Client: The target is the IstB-like ATP-binding domain-containing protein from Anaerovibrio.

Target sequence: MNTENSITNQKGYDDSLTENSTKHAANADSSYDGLSQDEVRRLQEMAPELRDALLRLRRNIHSRQQEREQEAETRELNKLLGVKTPHDAVEERNAKNLQAAMAEQARRDREAVKKKFLCQQGLTEAGIPRLFHSATMENIIRQGLPEALEYPRMRICSYLENIEKCCDLGTGLILTGPCGTLKTTFACSIMLEAFAHGIEARFELVMSMLDKLVMLEKSNKDEYCRTMQKLCSVPILVLDDLGAEGHHADFVRSKLEQIIFQRHANGRALIITTNLSPAGLAKLYPGRIMERLRERCLVLEHNCASLRGKNVFSVIA

Starting binder: MSLPEMIDQDLERITAILIKQGLYPDPEIQRLVYEMVSAQERDELIEAQLDRLIAAISRALRAR

This is the structural model for those sequences.
Amino acid sequence: MNTENSITNQKGYDDSLTENSTKHAANADSSYDGLSQDEVRRLQEMAPELRDALLRLRRNIHSRQQEREQEAETRELNKLLGVKTPHDAVEERNAKNLQAAMAEQARRDREAVKKKFLCQQGLTEAGIPRLFHSATMENIIRQGLPEALEYPRMRICSYLENIEKCCDLGTGLILTGPCGTLKTTFACSIMLEAFAHGIEARFELVMSMLDKLVMLEKSNKDEYCRTMQKLCSVPILVLDDLGAEGHHADFVRSKLEQIIFQRHANGRALIITTNLSPAGLAKLYPGRIMERLRERCLVLEHNCASLRGKNVFSVIA
Amino acid sequence: MSLPEMIDQDLERITAILIKQGLYPDPEIQRLVYEMVSAQERDELIEAQLDRLIAAISRALRAR
């Protein structure tokens, strides 16, 4: 007769729990100690086999924490004595397992991004306007470029060739010049290349982004926070038409400054398009923001006549 | 059996049950299980991921 070793019984059980075996007793069972009613409800909705396995794991984690505290005390004594313990060997093995497992999860995440952004719906969800869904650098070059854009083209092609490294370093670009000089088209080409490498990216028209953030902050604080977190953490963020918000109230511009600051602090790439010169941008933003942009962003000037009408009519289906 | 081995066994059992119930292909569930397997020496991280795993399973069951 195996009593299943009631030694696993938990000290601190409510006395009422030892006297019943009904389904109601499960709600009063000390196995649920420390869980909210929502958490208990979620567990009780699961098949018994899964629920019981999860609860067993939770109990064993708590027991391990207690044992870990005792082992930490012993380990400090052993360091004084120069003794390598079995715990030290386990830590080394776990570090190797974690590295391998993180690499596999990163590979799966990249494949999911590639799959998602192979379709028009995914590109729309990333914020890319439909006009630019086929704006690969290959297609841009095929349309023909004026000589004045050859230098920006070369620098952006270098960026594309090194996109994983640029993303890791938080390397950014500021595409400046008059309207209709392919700035947004080039910025979107970077996003399309990022997706091909499994790198997530997001496009935001600055004025629309700021209007949305102001509205969300007033009406849905949870979505506001999620949106801000996404804007600050996505590997590549395109900020299109920076500077057009010019006369917005200071608190509106401060949201943009927060995004720029957080992305710089976390090494996240910014791709910026603007009609303003660097000097013009400096008139709108504090010096500390401009320093951060200058530190991480290469400025590319699109000095040519407007191409808007020509580019639109040259798009091939 | 030691507590680290018991936790490993629990995680293997949970993974097998999730596969049997058709829940394991869910990317969030896979990621959370993986993080828990990889973080055994940091019990606070495992506990936090377990709470998230329970929530992810509940969402997946309700989506069926």

Consultant: All structures and outcomes here are computed, not measured.

Client: Suppose R13N and D43Q are introduced together. Binder Arg13 in helix 1 sits near the target's Arg56, and loop residue Asp43 rests against its Arg64 and Gln65. What happens to binding?

Consultant: It is predicted to improve. The pose shifts, Asn13 only grazes target Ala53 and Arg56, and Gln43 hydrogen-bonds to Arg64. Relieving repulsion between arginines may help, as may the new bond, but their effects can't be separated. This candidate becomes the reference, the design that replacements build on and are compared with.

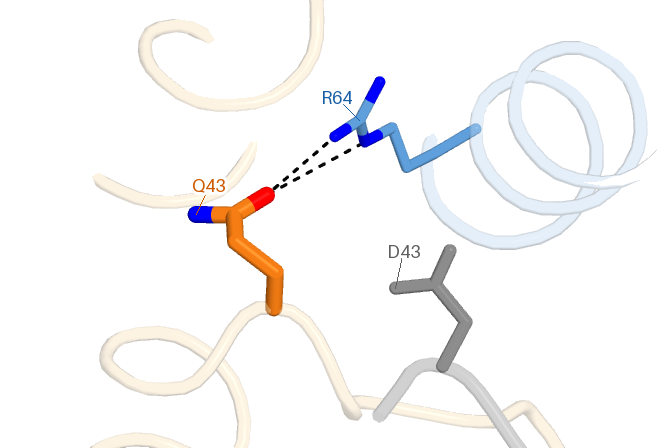
D43Q beside target Arg64, with the old binder laid onto the new pose, the old side chain gray, the new one orange and target residues blue. These views use one predicted model apiece and draw its polar contacts as dashes; the text goes by what most predictions agree on, which may be fewer bonds.

Client: How would you classify P4V? Binder Pro4, early in helix 1, lies against target Arg64.

Consultant: As about neutral for predicted affinity. The pose shifts, but Val4 still meets Arg64, so either small nonpolar side chain seems adequate. The reference keeps proline.

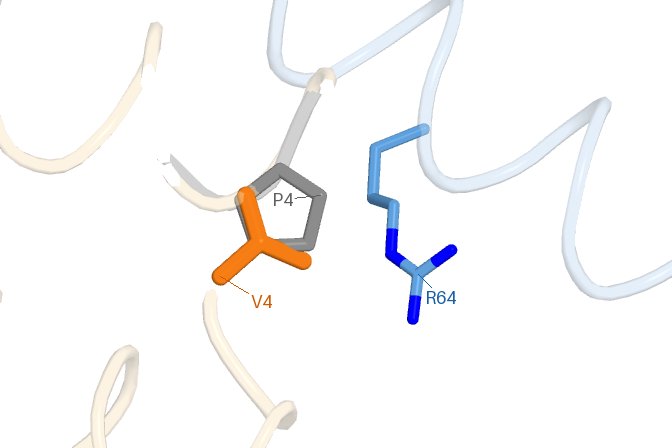
P4V beside target Arg64, with the old binder laid onto the new pose.

Client: Does L50T lose affinity? Binder Leu50 in helix 3 nestles against target Leu57, Arg58 and Ile61.

Consultant: Yes, a large loss is predicted. Thr50 only brushes Leu57 and Ile61, and in the shifted pose binder Ile7 also leaves Leu57. Threonine is probably too short and polar for this hydrophobic patch.

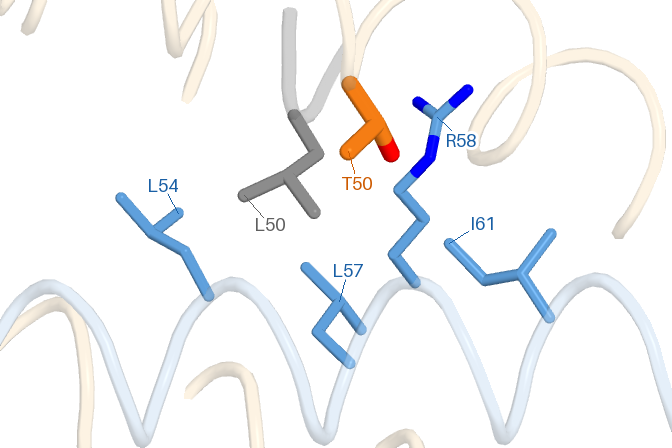
L50T among target Leu54, Leu57, Arg58 and Ile61.

Client: Is I54A with L61R a gain-of-binding candidate? In helix 3, binder Ile54 contacts target Leu43 and Leu54, while binder Leu61 contacts Met46.

Consultant: No, modelled binding falls sharply. The binder moves, with Ala54 scarcely reaching target Met46 and Arg61 skimming target Leu50. Shrinking one hydrophobic side chain and charging another probably spoils the fit, though either could dominate.

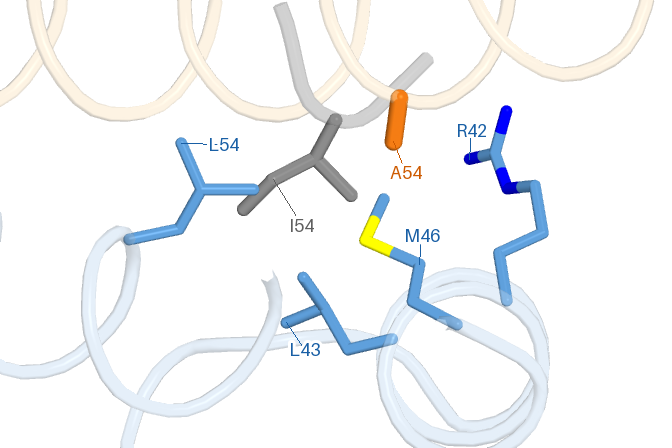
I54A among target Arg42, Leu43, Met46 and Leu54.

Client: Suppose Y24D is introduced. Binder Tyr24 is in a loop with no consistent target contact. What happens?

Consultant: Little change in binding is predicted. Asp24 finds no lasting partner either, which may explain the indifference in this pose. The reference keeps tyrosine.

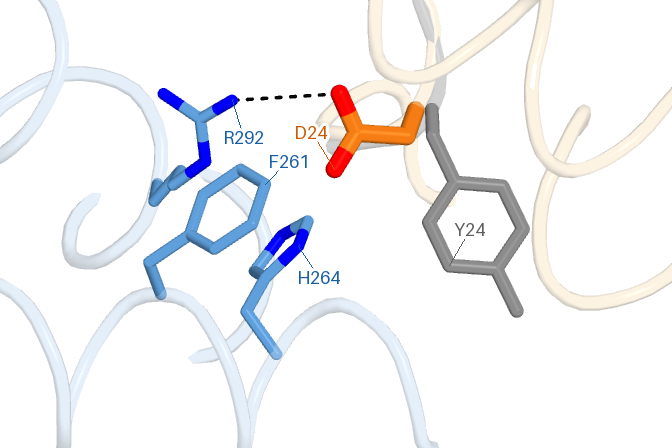
Y24D with target Phe261, His264 and Arg292, with the old binder laid onto the new pose.

Client: How would you classify E12R? Binder Glu12 in helix 1 has no regular partner on the target.

Consultant: As affinity-enhancing in the predictions, and it becomes the reference. In a shifted pose, Arg12 lies against target Tyr151 and forms a salt bridge with Glu301. Binder Asp8 also engages target Tyr151, Arg155 and Leu298. Arginine's reach and positive charge appear to recruit another target surface.

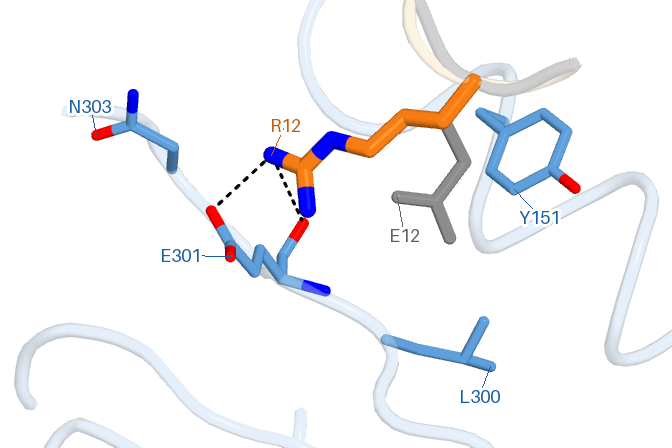
E12R near target Tyr151, Leu300, Glu301 and Asn303, with the old binder laid onto the new pose.

Client: Does R12E with Y34D lose affinity? Binder Arg12 has those contacts, while Tyr34 in helix 2 covers target Met154, Cys157 and Ser158, hydrogen-bonding to Glu161 and the Ser158 backbone.

Consultant: Yes, predicted affinity drops greatly. The pose changes, neither new residue holds a contact, and binder Asp8 loses its recent partners. The reversal presumably surrenders arginine's benefit. Losing the aromatic ring may add to the cost, but Y34D isn't assessed alone.

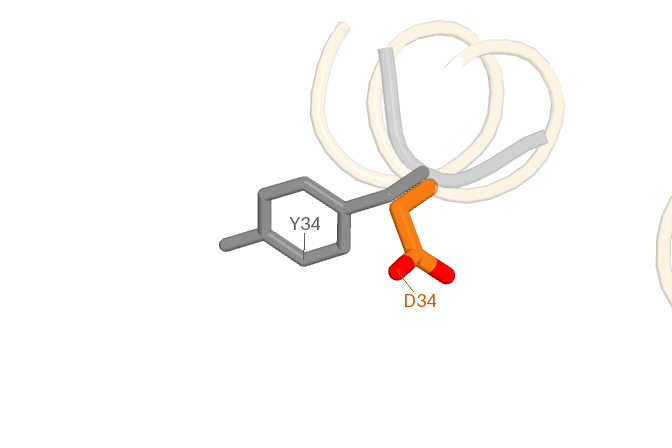
Y34D with the old binder laid onto the new pose and no target residue close enough to draw.

Client: Should Y24R count as a gain of binding? In the current reference, binder Tyr24 touches target Glu150 and hydrogen-bonds to it.

Consultant: No, it is expected to bind far more weakly. Despite its complementary charge, Arg24 settles on nothing, the pose shifts, and binder Asp8 again loses its partners. Tyrosine seems to matter once the pose brings it against Glu150.

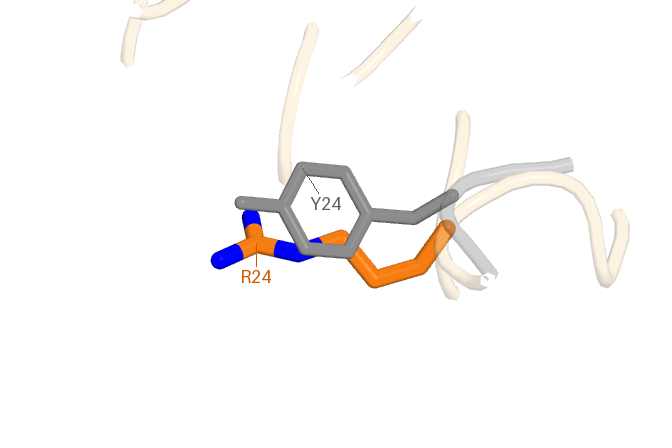
Y24R with the old binder laid onto the new pose and no target residue near enough to show.

Client: Suppose M36V and I54V are introduced. Binder Met36 in helix 2 grazes target Leu57 and Ile61, and binder Ile54 sits against target Leu43 and Leu54. What happens?

Consultant: Binding is predicted to improve, and both enter the reference. Val36 has no persistent contact, while Val54 keeps both leucines. Elsewhere, binder Glu5 gains a salt bridge with target Arg294, and binder Leu11 and Gln43 meet target Leu57 and Leu169, respectively. Smaller side chains may let the helices settle better, but neither replacement can take sole credit.

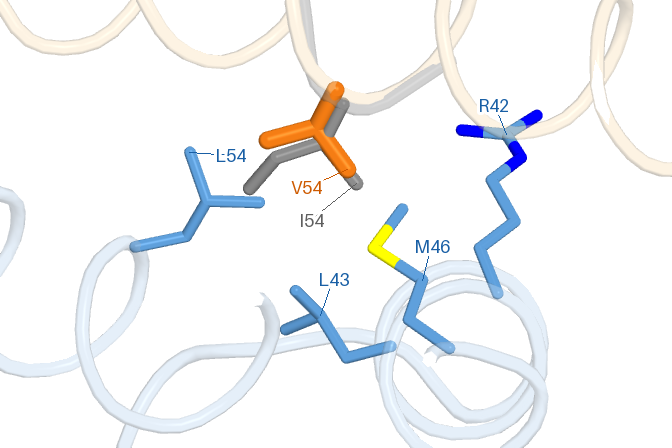
I54V among target Arg42, Leu43, Met46 and Leu54.

Client: How would you classify L3M with I19A, both in helix 1? Binder Leu3 contacts target Asn60, Ser63, Arg64 and Glu67, and binder Ile19 contacts Glu147 and Glu150.

Consultant: As affinity-reducing, by prediction. Met3 keeps the same neighbours, whereas Ala19 loses its contacts. That suggests the shortening at position 19 is costly, though methionine could contribute.

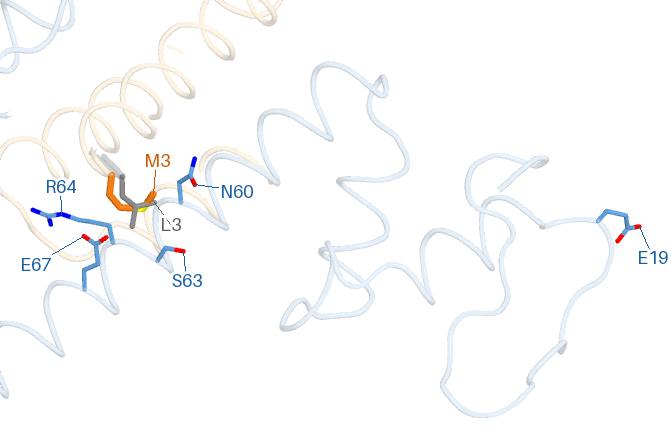
L3M with target Glu19, Asn60, Ser63, Arg64 and Glu67.

Client: Does R12N lose affinity? Binder Arg12 still meets target Tyr151 and Glu301.

Consultant: Yes, the computed loss is large. Asn12 holds neither, the pose shifts, and binder Glu5 and Asp8 lose their salt bridges. A short neutral amide apparently can't replace the long cation supporting this network.

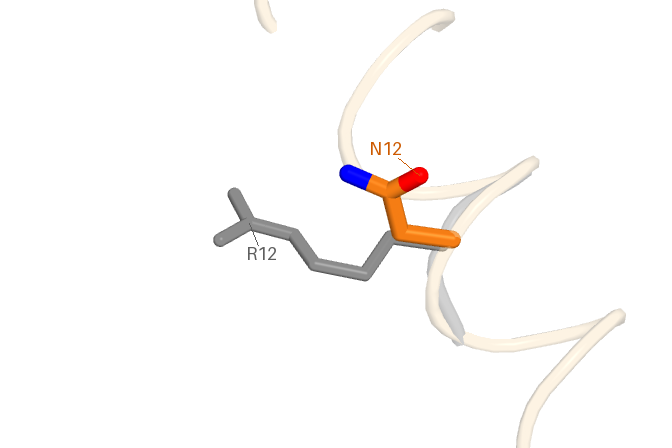
R12N with the old binder laid onto the new pose and no target residue within drawing range.

Client: Is D51I a gain-of-binding candidate? Binder Asp51 in helix 3 forms a salt bridge with target Arg58 but lies near the negative Glu39.

Consultant: No, it loses binding in the predictions. Ile51 rests against Glu39, and the bridge is gone. That pairing is probably worth more than relief from the repulsion.

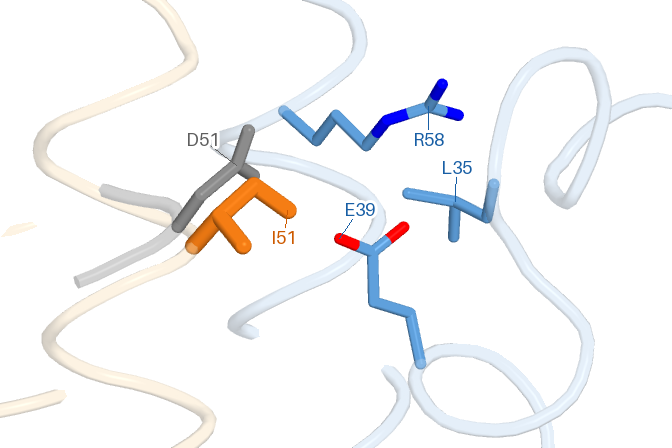
D51I with target Leu35, Glu39 and Arg58.

Client: Suppose S38T is introduced. Binder Ser38 in helix 2 hydrogen-bonds to target Asn162. What happens?

Consultant: Binding is expected to weaken greatly. Thr38 bonds to target Ser158 instead, and binder Thr15, Glu41 and Gln43 lose contact with target Tyr151, Asn162 and Leu169, respectively. The added methyl may disturb a close fit, though the contacts don't fully explain so large a drop.

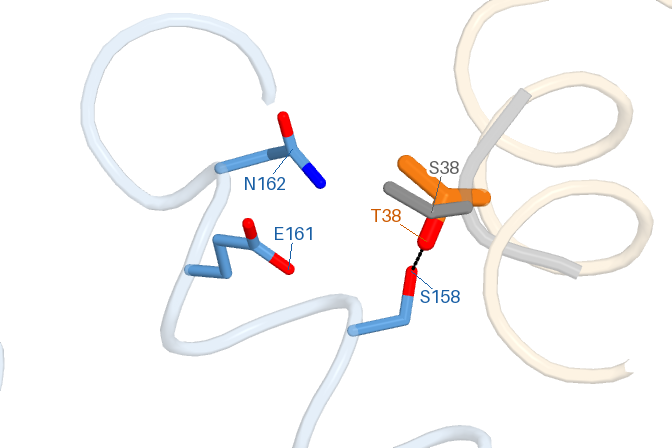
S38T beside target Ser158, Glu161 and Asn162.

Client: How would you classify L3E? Binder Leu3 lies along target Asn60, Ser63, Arg64 and Glu67.

Consultant: As reducing predicted affinity. Glu3 retains only Arg64 and Glu67, and puts its negative charge beside the latter's. Poorer packing and repulsion probably both contribute.

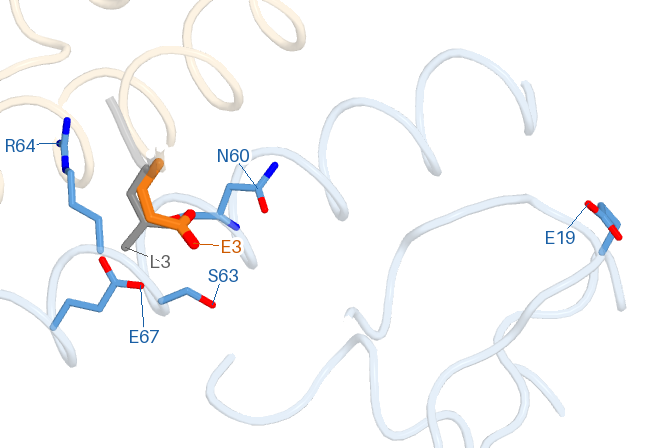
L3E with target Glu19, Asn60, Ser63, Arg64 and Glu67.

Client: Does T15V with Y24D lose affinity? Binder Thr15 in helix 1 touches target Tyr151, and binder Tyr24 still bonds to Glu150.

Consultant: Yes, a steep loss is predicted. Neither new residue keeps a contact, and binder Glu5 and Asp8 lose interactions too. Y24D is neutral in the earlier pose, but here it removes a bond and may repel Glu150. Valine's share remains unknown.

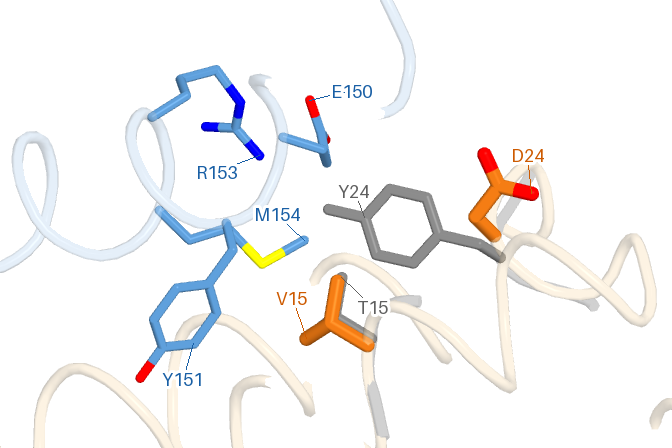
Y24D and T15V with target Glu150, Tyr151, Arg153 and Met154.

Client: Should D10Y with Y24A count as a gain of binding? Binder Asp10 in helix 1 contacts target Arg56 and Leu57 and hydrogen-bonds to Asn60, while binder Tyr24 meets Glu150.

Consultant: No, predicted binding is far worse. No reliable pose emerges, so the new contacts are unknown. Crowding at position 10 or losing Tyr24 could be responsible, but both are conjecture.

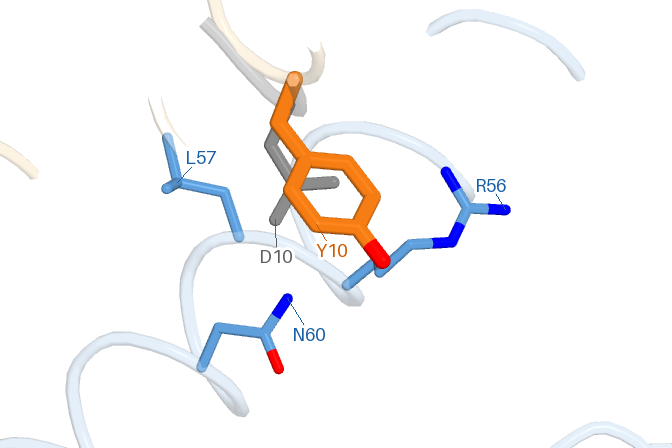
D10Y with target Arg56, Leu57 and Asn60, with the candidate laid onto the reference's pose.

Client: Which design is best overall?

Consultant: The reference carrying E12R, R13N, M36V, D43Q and I54V. It is predicted to bind far better than the start, with a confidently modelled interface.

Final binder: MSLPEMIDQDLRNITAILIKQGLYPDPEIQRLVYEVVSAQERQELIEAQLDRLVAAISRALRAR

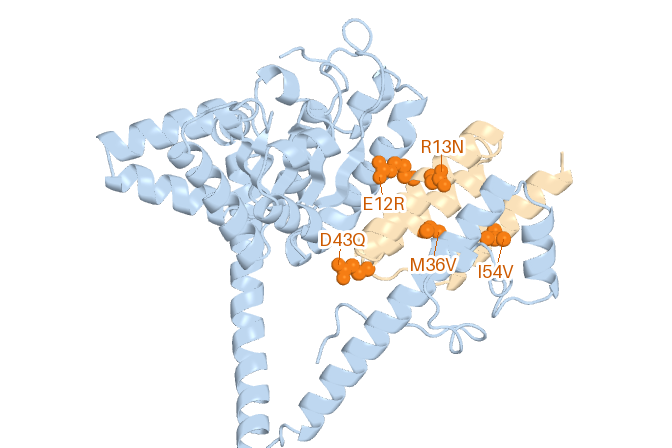
The whole final complex, with the target pale blue, the binder pale orange and side chains that differ from the start as orange spheres.

Client: What does this target want from a binder?

Consultant: The predictions favor covering two surfaces. The first is largely hydrophobic, around target Leu43, Met46, Leu54, Leu57 and Ile61, and is met by binder Ile7, Ile14, Leu50, Val54, Ile57 and Leu61. Leucine beats threonine at 50, and either valine or isoleucine fits at 54. At the rim, they favor leucine at binder position 3 and aspartate at 51, paired with target Arg58.

The second surface is more polar. It favors binder Arg12 against target Tyr151 and Glu301, with binder Glu5 and Asp8 pairing with target Arg294 and Arg155. It also favors tyrosine at 24, facing target Glu150, and a small serine at 38, facing target Asn162.

Binder Asp10, Thr15, Ile19, Tyr34 and Leu61 look worth keeping, though each is replaced only alongside another residue. The predictions disfavor stripping hydrophobic contacts down to alanine or making them polar, placing an acid beside target Glu67, and giving up the salt bridges at binder positions 12 and 51. A position that is idle in one pose, like 24, may need its side chain in another.